# Shaping a minibinder against NsrR

The surface this binder covers on NsrR, a bacterial helix-turn-helix transcriptional regulator, combines a hydrophobic patch on a helix, a border of lysines, and a neighbouring strand and loop rich in arginine and glycine. The binder has 70 residues.

Target sequence: MRLTNFSDYSIRVLMYLASHPDRLVNIKEIADAYGISKNHLMKIIYQLGKLGYIETIRGRNGGMRLAMKPHEINIGGLVRKTEEDFNIVECFSDHNTCPISPVCTLRGILNKALYAFLNVLDGYTLADISQNKEVLAQFLGAYSEVNNDS

Starting binder: QYITEEDLNLGLIIIYGKDEEAATEEGYRARNRRVRRALIANGFYEVRSMSDDELEDYAQEIADRYYAQQ

Co-folded model of the target and the binder:
């Protein structure tokens, strides 16, 4: 099982914003911190805005910030919104051709494994994974300074 | 009018590209002037007469139209 790049980068963007709660953030600083192209990042940010996680402030002095408090963002809920499906095998899909699906014990075991994965994520919020925000902000700031200055 | 990925990227620059280029008033206006020229070249002639605030609204519309085409 693999999360998509959209889920991975969505979590990273939101963690960055949670680490800088006192100011608006621009796209370049996130792109530099994670080594992501600005064009790709802009599309991720657009989708997070449509999902209600990010607020954009207009104008020259604008930028972006979290639209919700970090403790209001459940990680399991986030991943369910950023993933299209969890069809880890054919027999989870609408186009299943497996002839033993009605009695398949493997399908049942894999379903339990999927819900165990999601159940773990349901126990955590963005606040939980960003508790060390001062350290994260310093590390991300130090990384960006090195890459920008030389 | 069909919205290309290039048109989307131009719109997203207006919405999210508030980096060092746009840090000064002159840089912000110069960036917006450059994006207007590119949008006009792609057939979006109405952006010529828009204020910067109207351009930001229009850029949002471009992005929304792009994803509605999906």
């Amino acid at each position: 099982m693999r999360l998509t790049n959209f889920s991975d980068y969505s979590i990273r963007v939101l963690m960055y914003l949670a680490s800088h709660p006192d100011r608006l953030v621009n796209i370049k600083e996130i792109a530099d911190a994670y080594g992501i192209s600005k064009n790709h990042l802009m599309k991720i940010i657009y989708q997070l805005g449509k999902l209600g996680y990010i607020e954009t402030i207009r104008g020259r002095n604008g930028g972006m910030r979290l639209a919700m408090k970090p403790h209001e963002i459940n990680i399991g809920g986030l991943v369910r919104k950023t993933e299209e499906d969890f069809n880890i095998v054919e027999c989870f899909s609408d186009h299943n051709t497996c002839p033993i699906s009605p009695v398949c014990t493997l399908r049942g075991i894999l379903n339990k494994a999927l819900y165990a994965f999601l159940n773990v994520l349901d126990g955590y919020t963005l606040a939980d994974i960003s508790q060390n925000k001062e350290v994260l902000a310093q590390f991300l700031g130090a990384y960006s300074e090195v890459n920008n200055d030389s | 009018q069909y919205i290309t990925e290039e048109d989307l990227n131009l719109g997203l620059i207006i919405i999210y590209g508030k980096d060092e280029e746009a840090a000064t008033e002159e840089g912000y206006r110069a960036r917006n002037r450059r994006v207007r020229r590119a949008l006009i070249a792609n057939g979006f002639y109405e952006v010529r007469s828009m204020s910067d605030d109207e351009l930001e609204d229009y850029a949002q519309e471009i992005a929304d139209r792009y994803y509605a085409q999906q």

All structures and binding changes here come from a prediction model, and none is measured. Each mutant is made from, and compared with, the best design so far, called the template.

## Binder helices 2 and 4

Gln60, in binder helix 4, only grazes the target's Tyr46 and Arg58. Does Q60M damage binding? It doesn't; predicted binding improves, and this mutant becomes the template. Met60 packs against Tyr46, probably because a flexible, nonpolar side chain suits the ring better than an amide does.

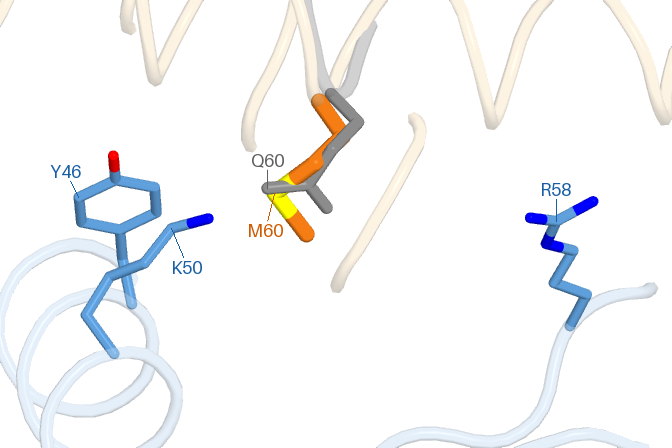
Q60M near target Tyr46, Lys50 and Arg58, with the old side chain gray, the new one orange and target residues blue. Only one of the repeated predictions is pictured each time, with dashes for its possible hydrogen bonds; the description keeps to bonds found in a majority of the models.

Arg31, in binder helix 2, has no lasting contact with the target. Is R31K likely to make the binder stickier? Yes, it is predicted to be stickier, and the mutation is kept. Lys31 makes no steady contact either. The binder's Lys18 gains a hydrogen bond to the backbone of target Ile57, but the contacts don't clearly explain the improvement.

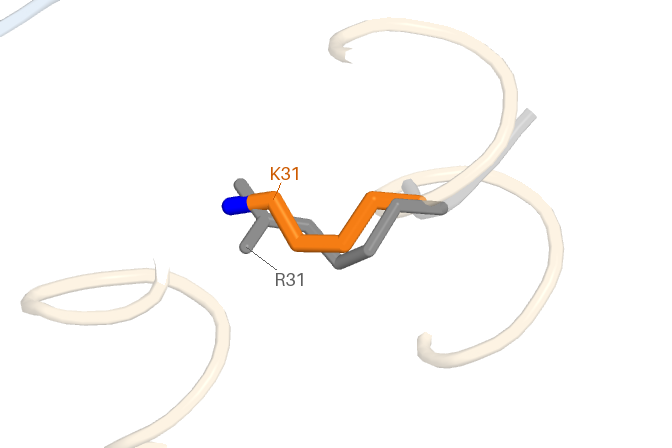
R31K, with no target residue near enough to draw.

The binder's Tyr67, in helix 4, rests against target Tyr46. If Y67L were built, would it beat the template? Probably not; it is predicted to fall far short. Leu67 still touches Tyr46, and binder Asp64 gains a backbone hydrogen bond with that residue, so the loss may reflect the missing broad aromatic face.

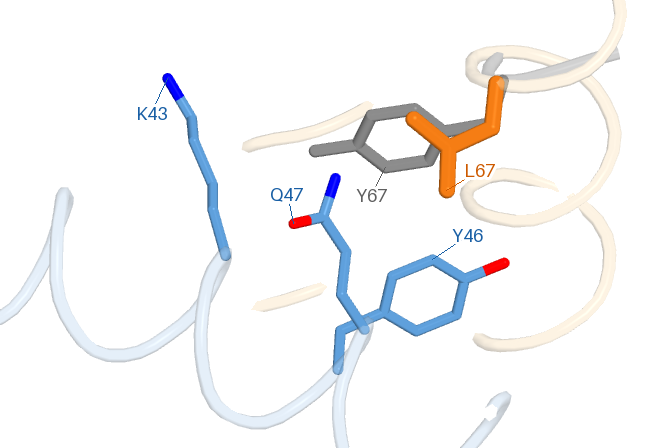
Y67L beside target Lys43, Tyr46 and Gln47.

Asp53, also in helix 4, just brushes target Arg58. Would D53N make the binder better? Probably not; predicted binding looks unchanged, and the template stays. Asn53 has no steady contact, and the Lys18 bond to Ile57 disappears. The acid seems too peripheral to matter.

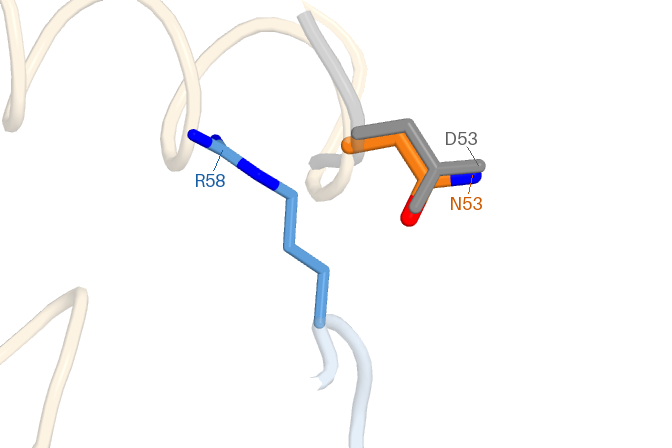
D53N near target Arg58.

## Binder helix 1 and the loop after it

Glu5, in helix 1, forms a salt bridge with target Lys43. Is E5F likely to strengthen binding? No, the model expects weaker binding. Phe5 lies against Lys43 and binder Asn9 gains a hydrogen bond to it, but apparently neither replaces the charge pair.

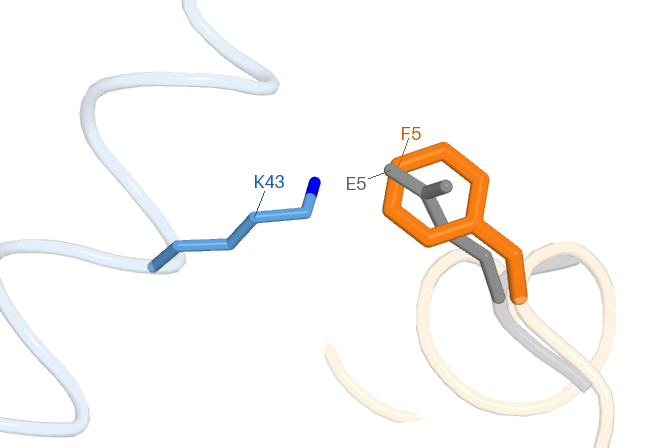
E5F beside target Lys43.

Ile15, in helix 1, lightly touches target Thr56, while Gly17 in the following loop holds no contact. True or false: I15L/G17D would outperform the template? True, by prediction, and both mutations carry forward. Leu15 has no steady contact, while Asp17 forms a salt bridge with target Lys38. Binder Lys18 now meets Gly62, and Leu8 leaves Lys43. The new charge pair is a plausible cause, though neither mutation is tested alone.

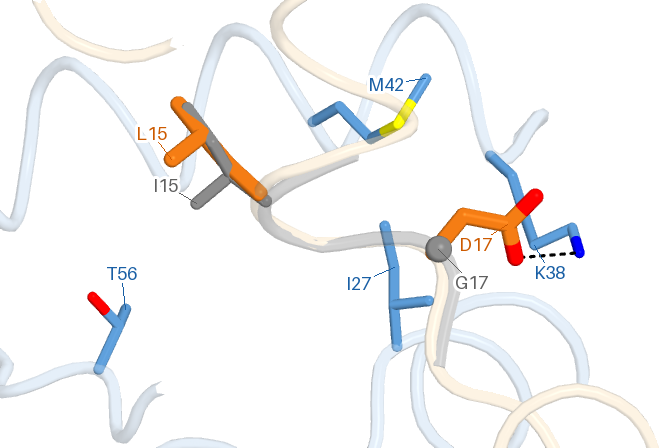
I15L/G17D with target Ile27, Lys38, Met42 and Thr56.

The binder's Asn9 skims target Asn39 and Lys43. Its Lys18 hydrogen-bonds to the backbone of Ile57 and Gly59 and lies against Gly59 and Gly62. Does N9I/K18R harm binding? It doesn't; computed binding is stable, and the template is retained. Ile9 packs on Asn39, while Arg18 keeps the Gly59 bond and leans on Arg60. Gains and losses may cancel.

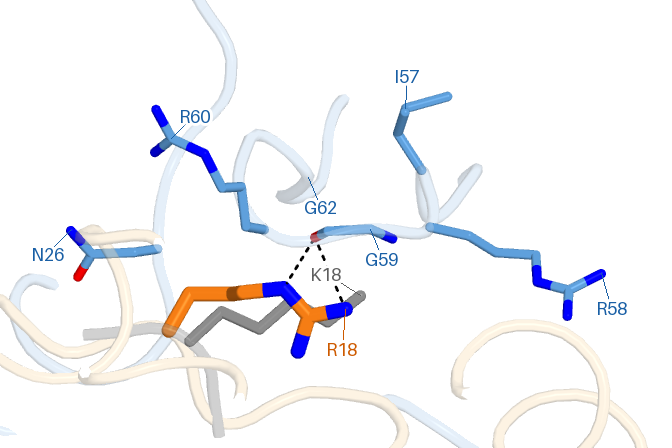
K18R among target Asn26, Ile57, Arg58, Gly59, Arg60 and Gly62.

Tyr16, in binder helix 1, sits against target Met42, Ile45, Tyr46 and Thr56, and Tyr67 meets Tyr46. Is Y16L/Y67L likely to be stickier? No, it is expected to be far less sticky. Leu67 still reaches Tyr46; Leu16 does not, although binder Leu15 now does. Y67L alone already causes a large drop, so the share due to Y16L is unknown.

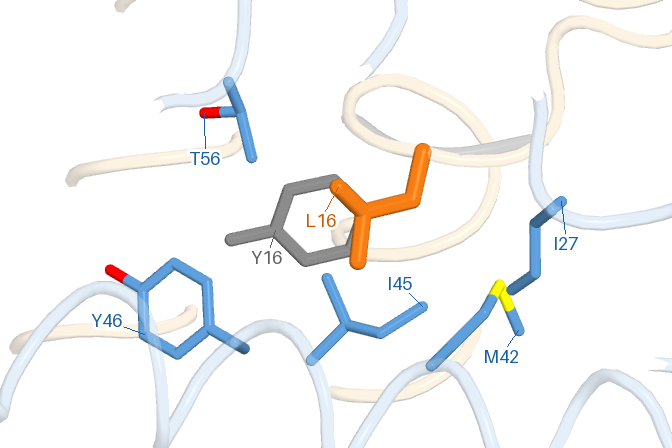
Y16L with target Ile27, Met42, Ile45, Tyr46 and Thr56.

Leu12, in helix 1, nestles against target Met42 and Lys43. Would an L12V mutant beat the template? Probably not; it falls far behind in the model. Val12 keeps only Met42, and Lys18 trades its Ile57 bond for one with target Asn26. The shorter side chain likely leaves this patch underfilled.

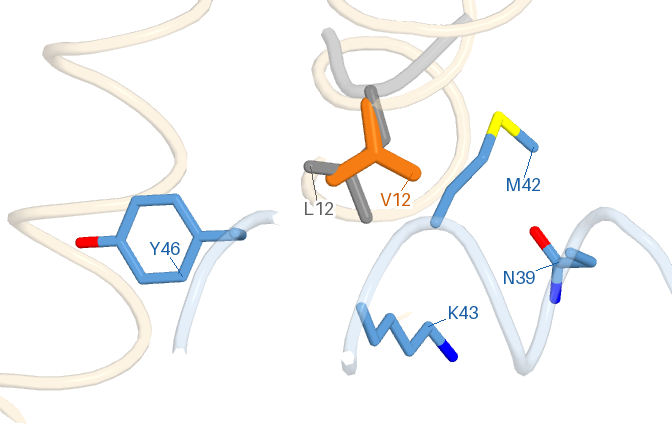
L12V facing target Asn39, Met42, Lys43 and Tyr46.

## Around target Tyr46 and the arginine loop

Glu25, in binder helix 2, grazes target Arg60, and Ala63, in helix 4, sits against Tyr46. Would E25W/A63W improve the binder? Probably not; the prediction is far worse. The model cannot place this mutant reliably, so its contacts are unknown. Tryptophan may overcrowd the alanine's space, but either mutation could be responsible.

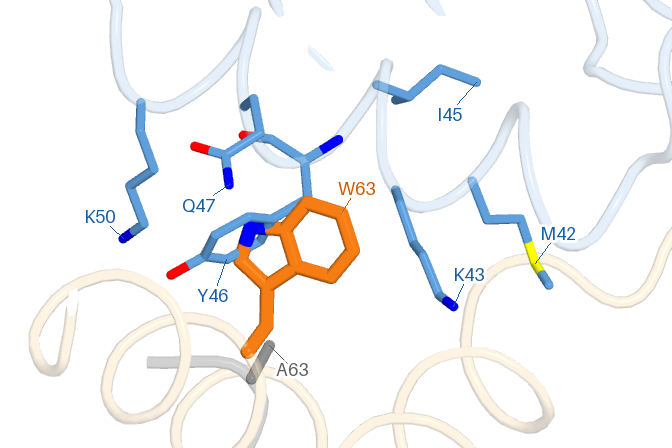
A63W, laid onto the template's pose, with target Met42, Lys43, Ile45, Tyr46, Gln47 and Lys50.

Is Y67I, another change to the binder ring that meets target Tyr46, likely to strengthen binding? No, it is predicted to weaken it greatly. Ile67 keeps the contact, but binder Lys18 loses Ile57 and Gly62, and Asp19 loses Lys28. As with leucine, an aliphatic side chain seems a poor substitute for the ring.

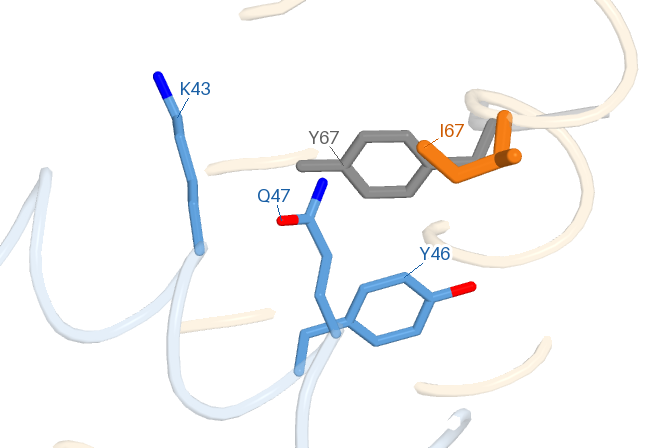
Y67I beside target Lys43, Tyr46 and Gln47.

Binder Tyr16 spans target Met42, Ile45, Tyr46 and Thr56, while Glu56, in helix 4, lies along Arg58 and hydrogen-bonds to the Gly59 backbone. True or false: Y16M/E56Q would outperform the template? False; it is expected to underperform. Met16 exchanges Thr56 for Ile27, and Gln56 stays on Arg58 without the Gly59 bond. Losing the ring, the acid or both could account for the decline.

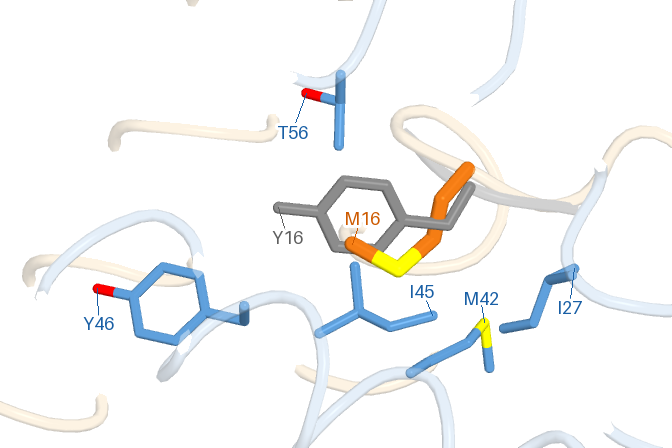
Y16M with target Ile27, Met42, Ile45, Tyr46 and Thr56.

Does D53A, which removes the binder acid that brushes target Arg58, damage binding? It doesn't; predicted binding holds level, and the template is unchanged. Ala53 has no steady contact. As with D53N, the Lys18 bond to Ile57 goes without evident cost, suggesting that it is dispensable.

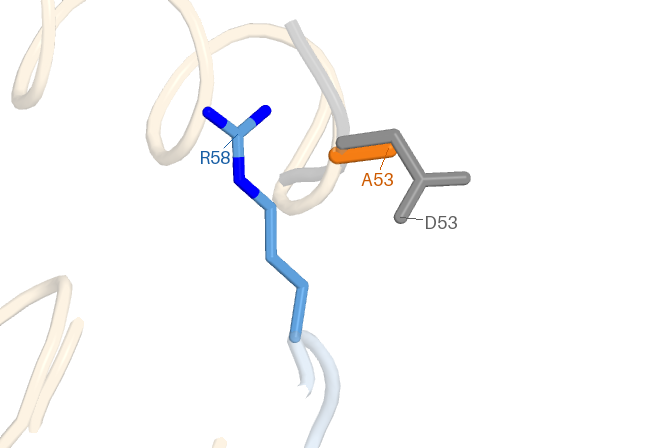
D53A near target Arg58.

Binder Ala63 tucks against target Tyr46. Is A63N likely to add stickiness? No, the mutant is modelled as less sticky. Asn63 still touches Tyr46, but Lys18 loses Ile57 and Gly62, and Asp19 loses its salt bridge to Lys38. A larger, polar group here may nudge the whole binder out of position.

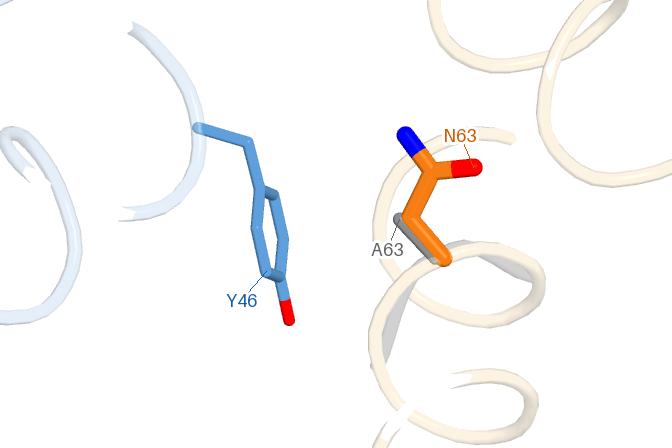
A63N beside target Tyr46.

Binder Glu25 makes only glancing contact with target Arg60. If E25I were built, would it beat the template? Probably not; the model rates them even, so the template stands. Ile25 packs against Arg60, but extra contact at this edge seems to add little.

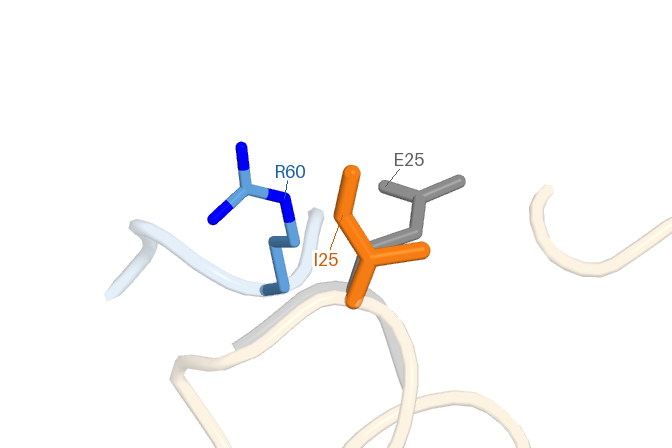
E25I beside target Arg60.

## Facing target Asn39, Met42 and Lys43

Binder Asn9 skims target Asn39 and Lys43, and Lys18 engages Ile57, Gly59 and Gly62. Would N9P/K18Y make a better binder? Probably not; it looks far worse in the prediction, and no trustworthy pose emerges. Proline could disrupt helix 1, and tyrosine cannot mimic lysine's charged tip, but the two effects are not separated.

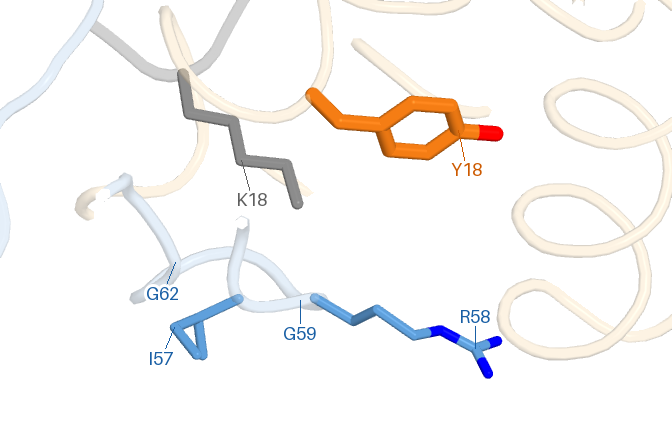
K18Y, laid onto the template's pose, with target Ile57, Arg58, Gly59 and Gly62.

Is N9Q, which lengthens the binder amide that skims target Asn39 and Lys43, likely to strengthen binding? No, it is predicted to be neutral and is not kept. Gln9 only grazes Asn39, so this position probably contributes little directly.

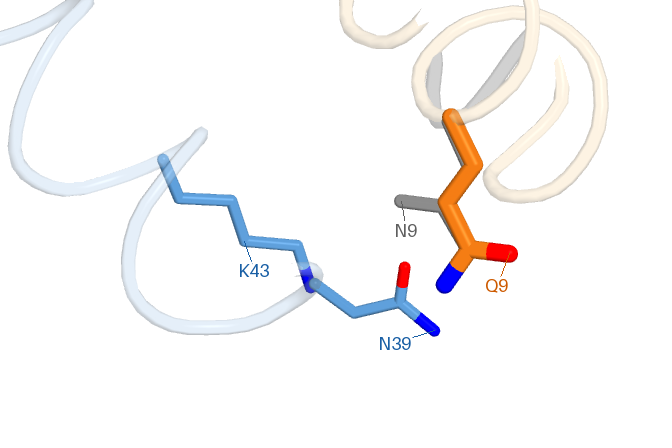
N9Q near target Asn39 and Lys43.

Binder Leu12 contacts target Met42 and Lys43, and Glu56 contacts Arg58 and Gly59. True or false: L12W/E56N would outperform the template? False; its computed binding is far weaker. Trp12 keeps only Met42, and Asn56 only Arg58. Binder Glu5 also loses its salt bridge, and Ile13 leaves Met42. The bulky ring may displace helix 1, though E56N could contribute.

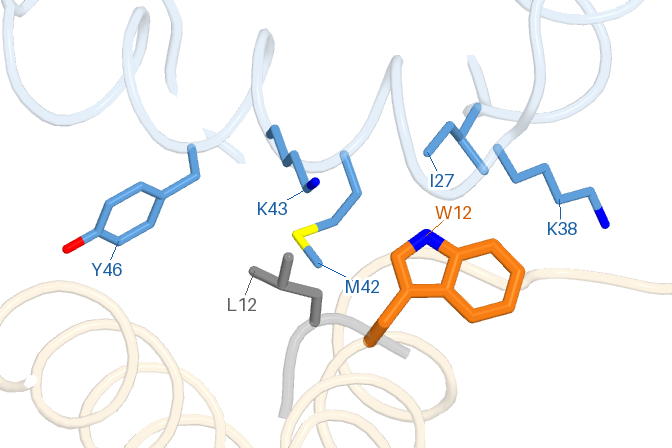
L12W with target Ile27, Lys38, Met42, Lys43 and Tyr46.

Binder Leu12 rests on target Met42 and Lys43, and Tyr67 on Tyr46. Does L12M/Y67L damage binding? It does; predicted binding suffers badly. Met12 touches Met42 and Tyr46, Leu67 stays on Tyr46, and Ile13 slips off Met42. Y67L could explain the drop by itself, so all that can be said of L12M is that it provides no rescue.

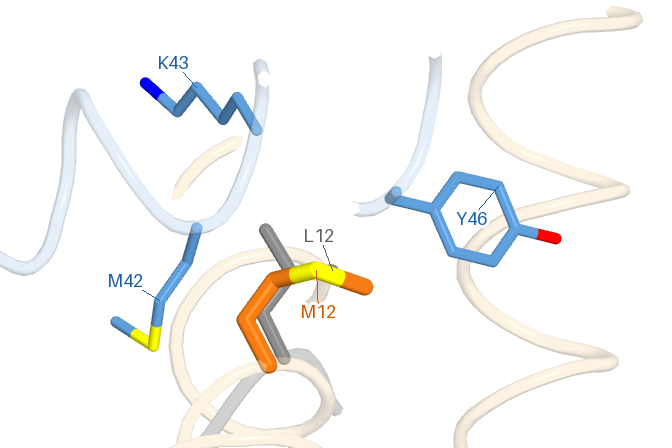
L12M facing target Met42, Lys43 and Tyr46.

## What the NsrR surface asks of a binder

The best design carries I15L/G17D/R31K/Q60M. It is predicted to bind far better than the start, with a confidently modelled interface.

Final binder: QYITEEDLNLGLIILYDKDEEAATEEGYRAKNRRVRRALIANGFYEVRSMSDDELEDYAMEIADRYYAQQ

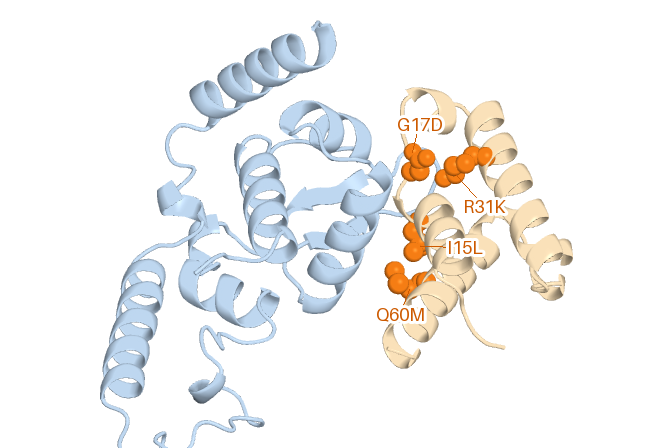
The final complex, with the target pale blue, the binder pale orange and side chains that differ from the start as orange spheres.

The predictions favor close, mostly nonpolar packing around target Met42 and Tyr46. On the binder, that means leucine at 12, methionine at 60, a small alanine at 63 and tyrosine at 67. Tyr16 also looks worth keeping, though it is only ever changed alongside another residue.

Around that core, the favored design answers positive charges with acids. Binder Glu5 pairs with target Lys43, Asp17 and Asp19 with Lys38, Asp57 with Arg58, and Asp64 with Lys50. Glu56 and Lys18 hydrogen-bond to the backbone of the target's Gly59. Binder positions 9, 25 and 53 tolerate some substitutions without a predicted gain.

The predictions argue against aliphatic replacements for Tyr67, shortening Leu12, a larger polar residue at 63, and trading the Glu5 salt bridge for hydrophobic contact. On weaker evidence, from paired mutations, they also discourage tryptophan at 12 or 63 and proline within helix 1.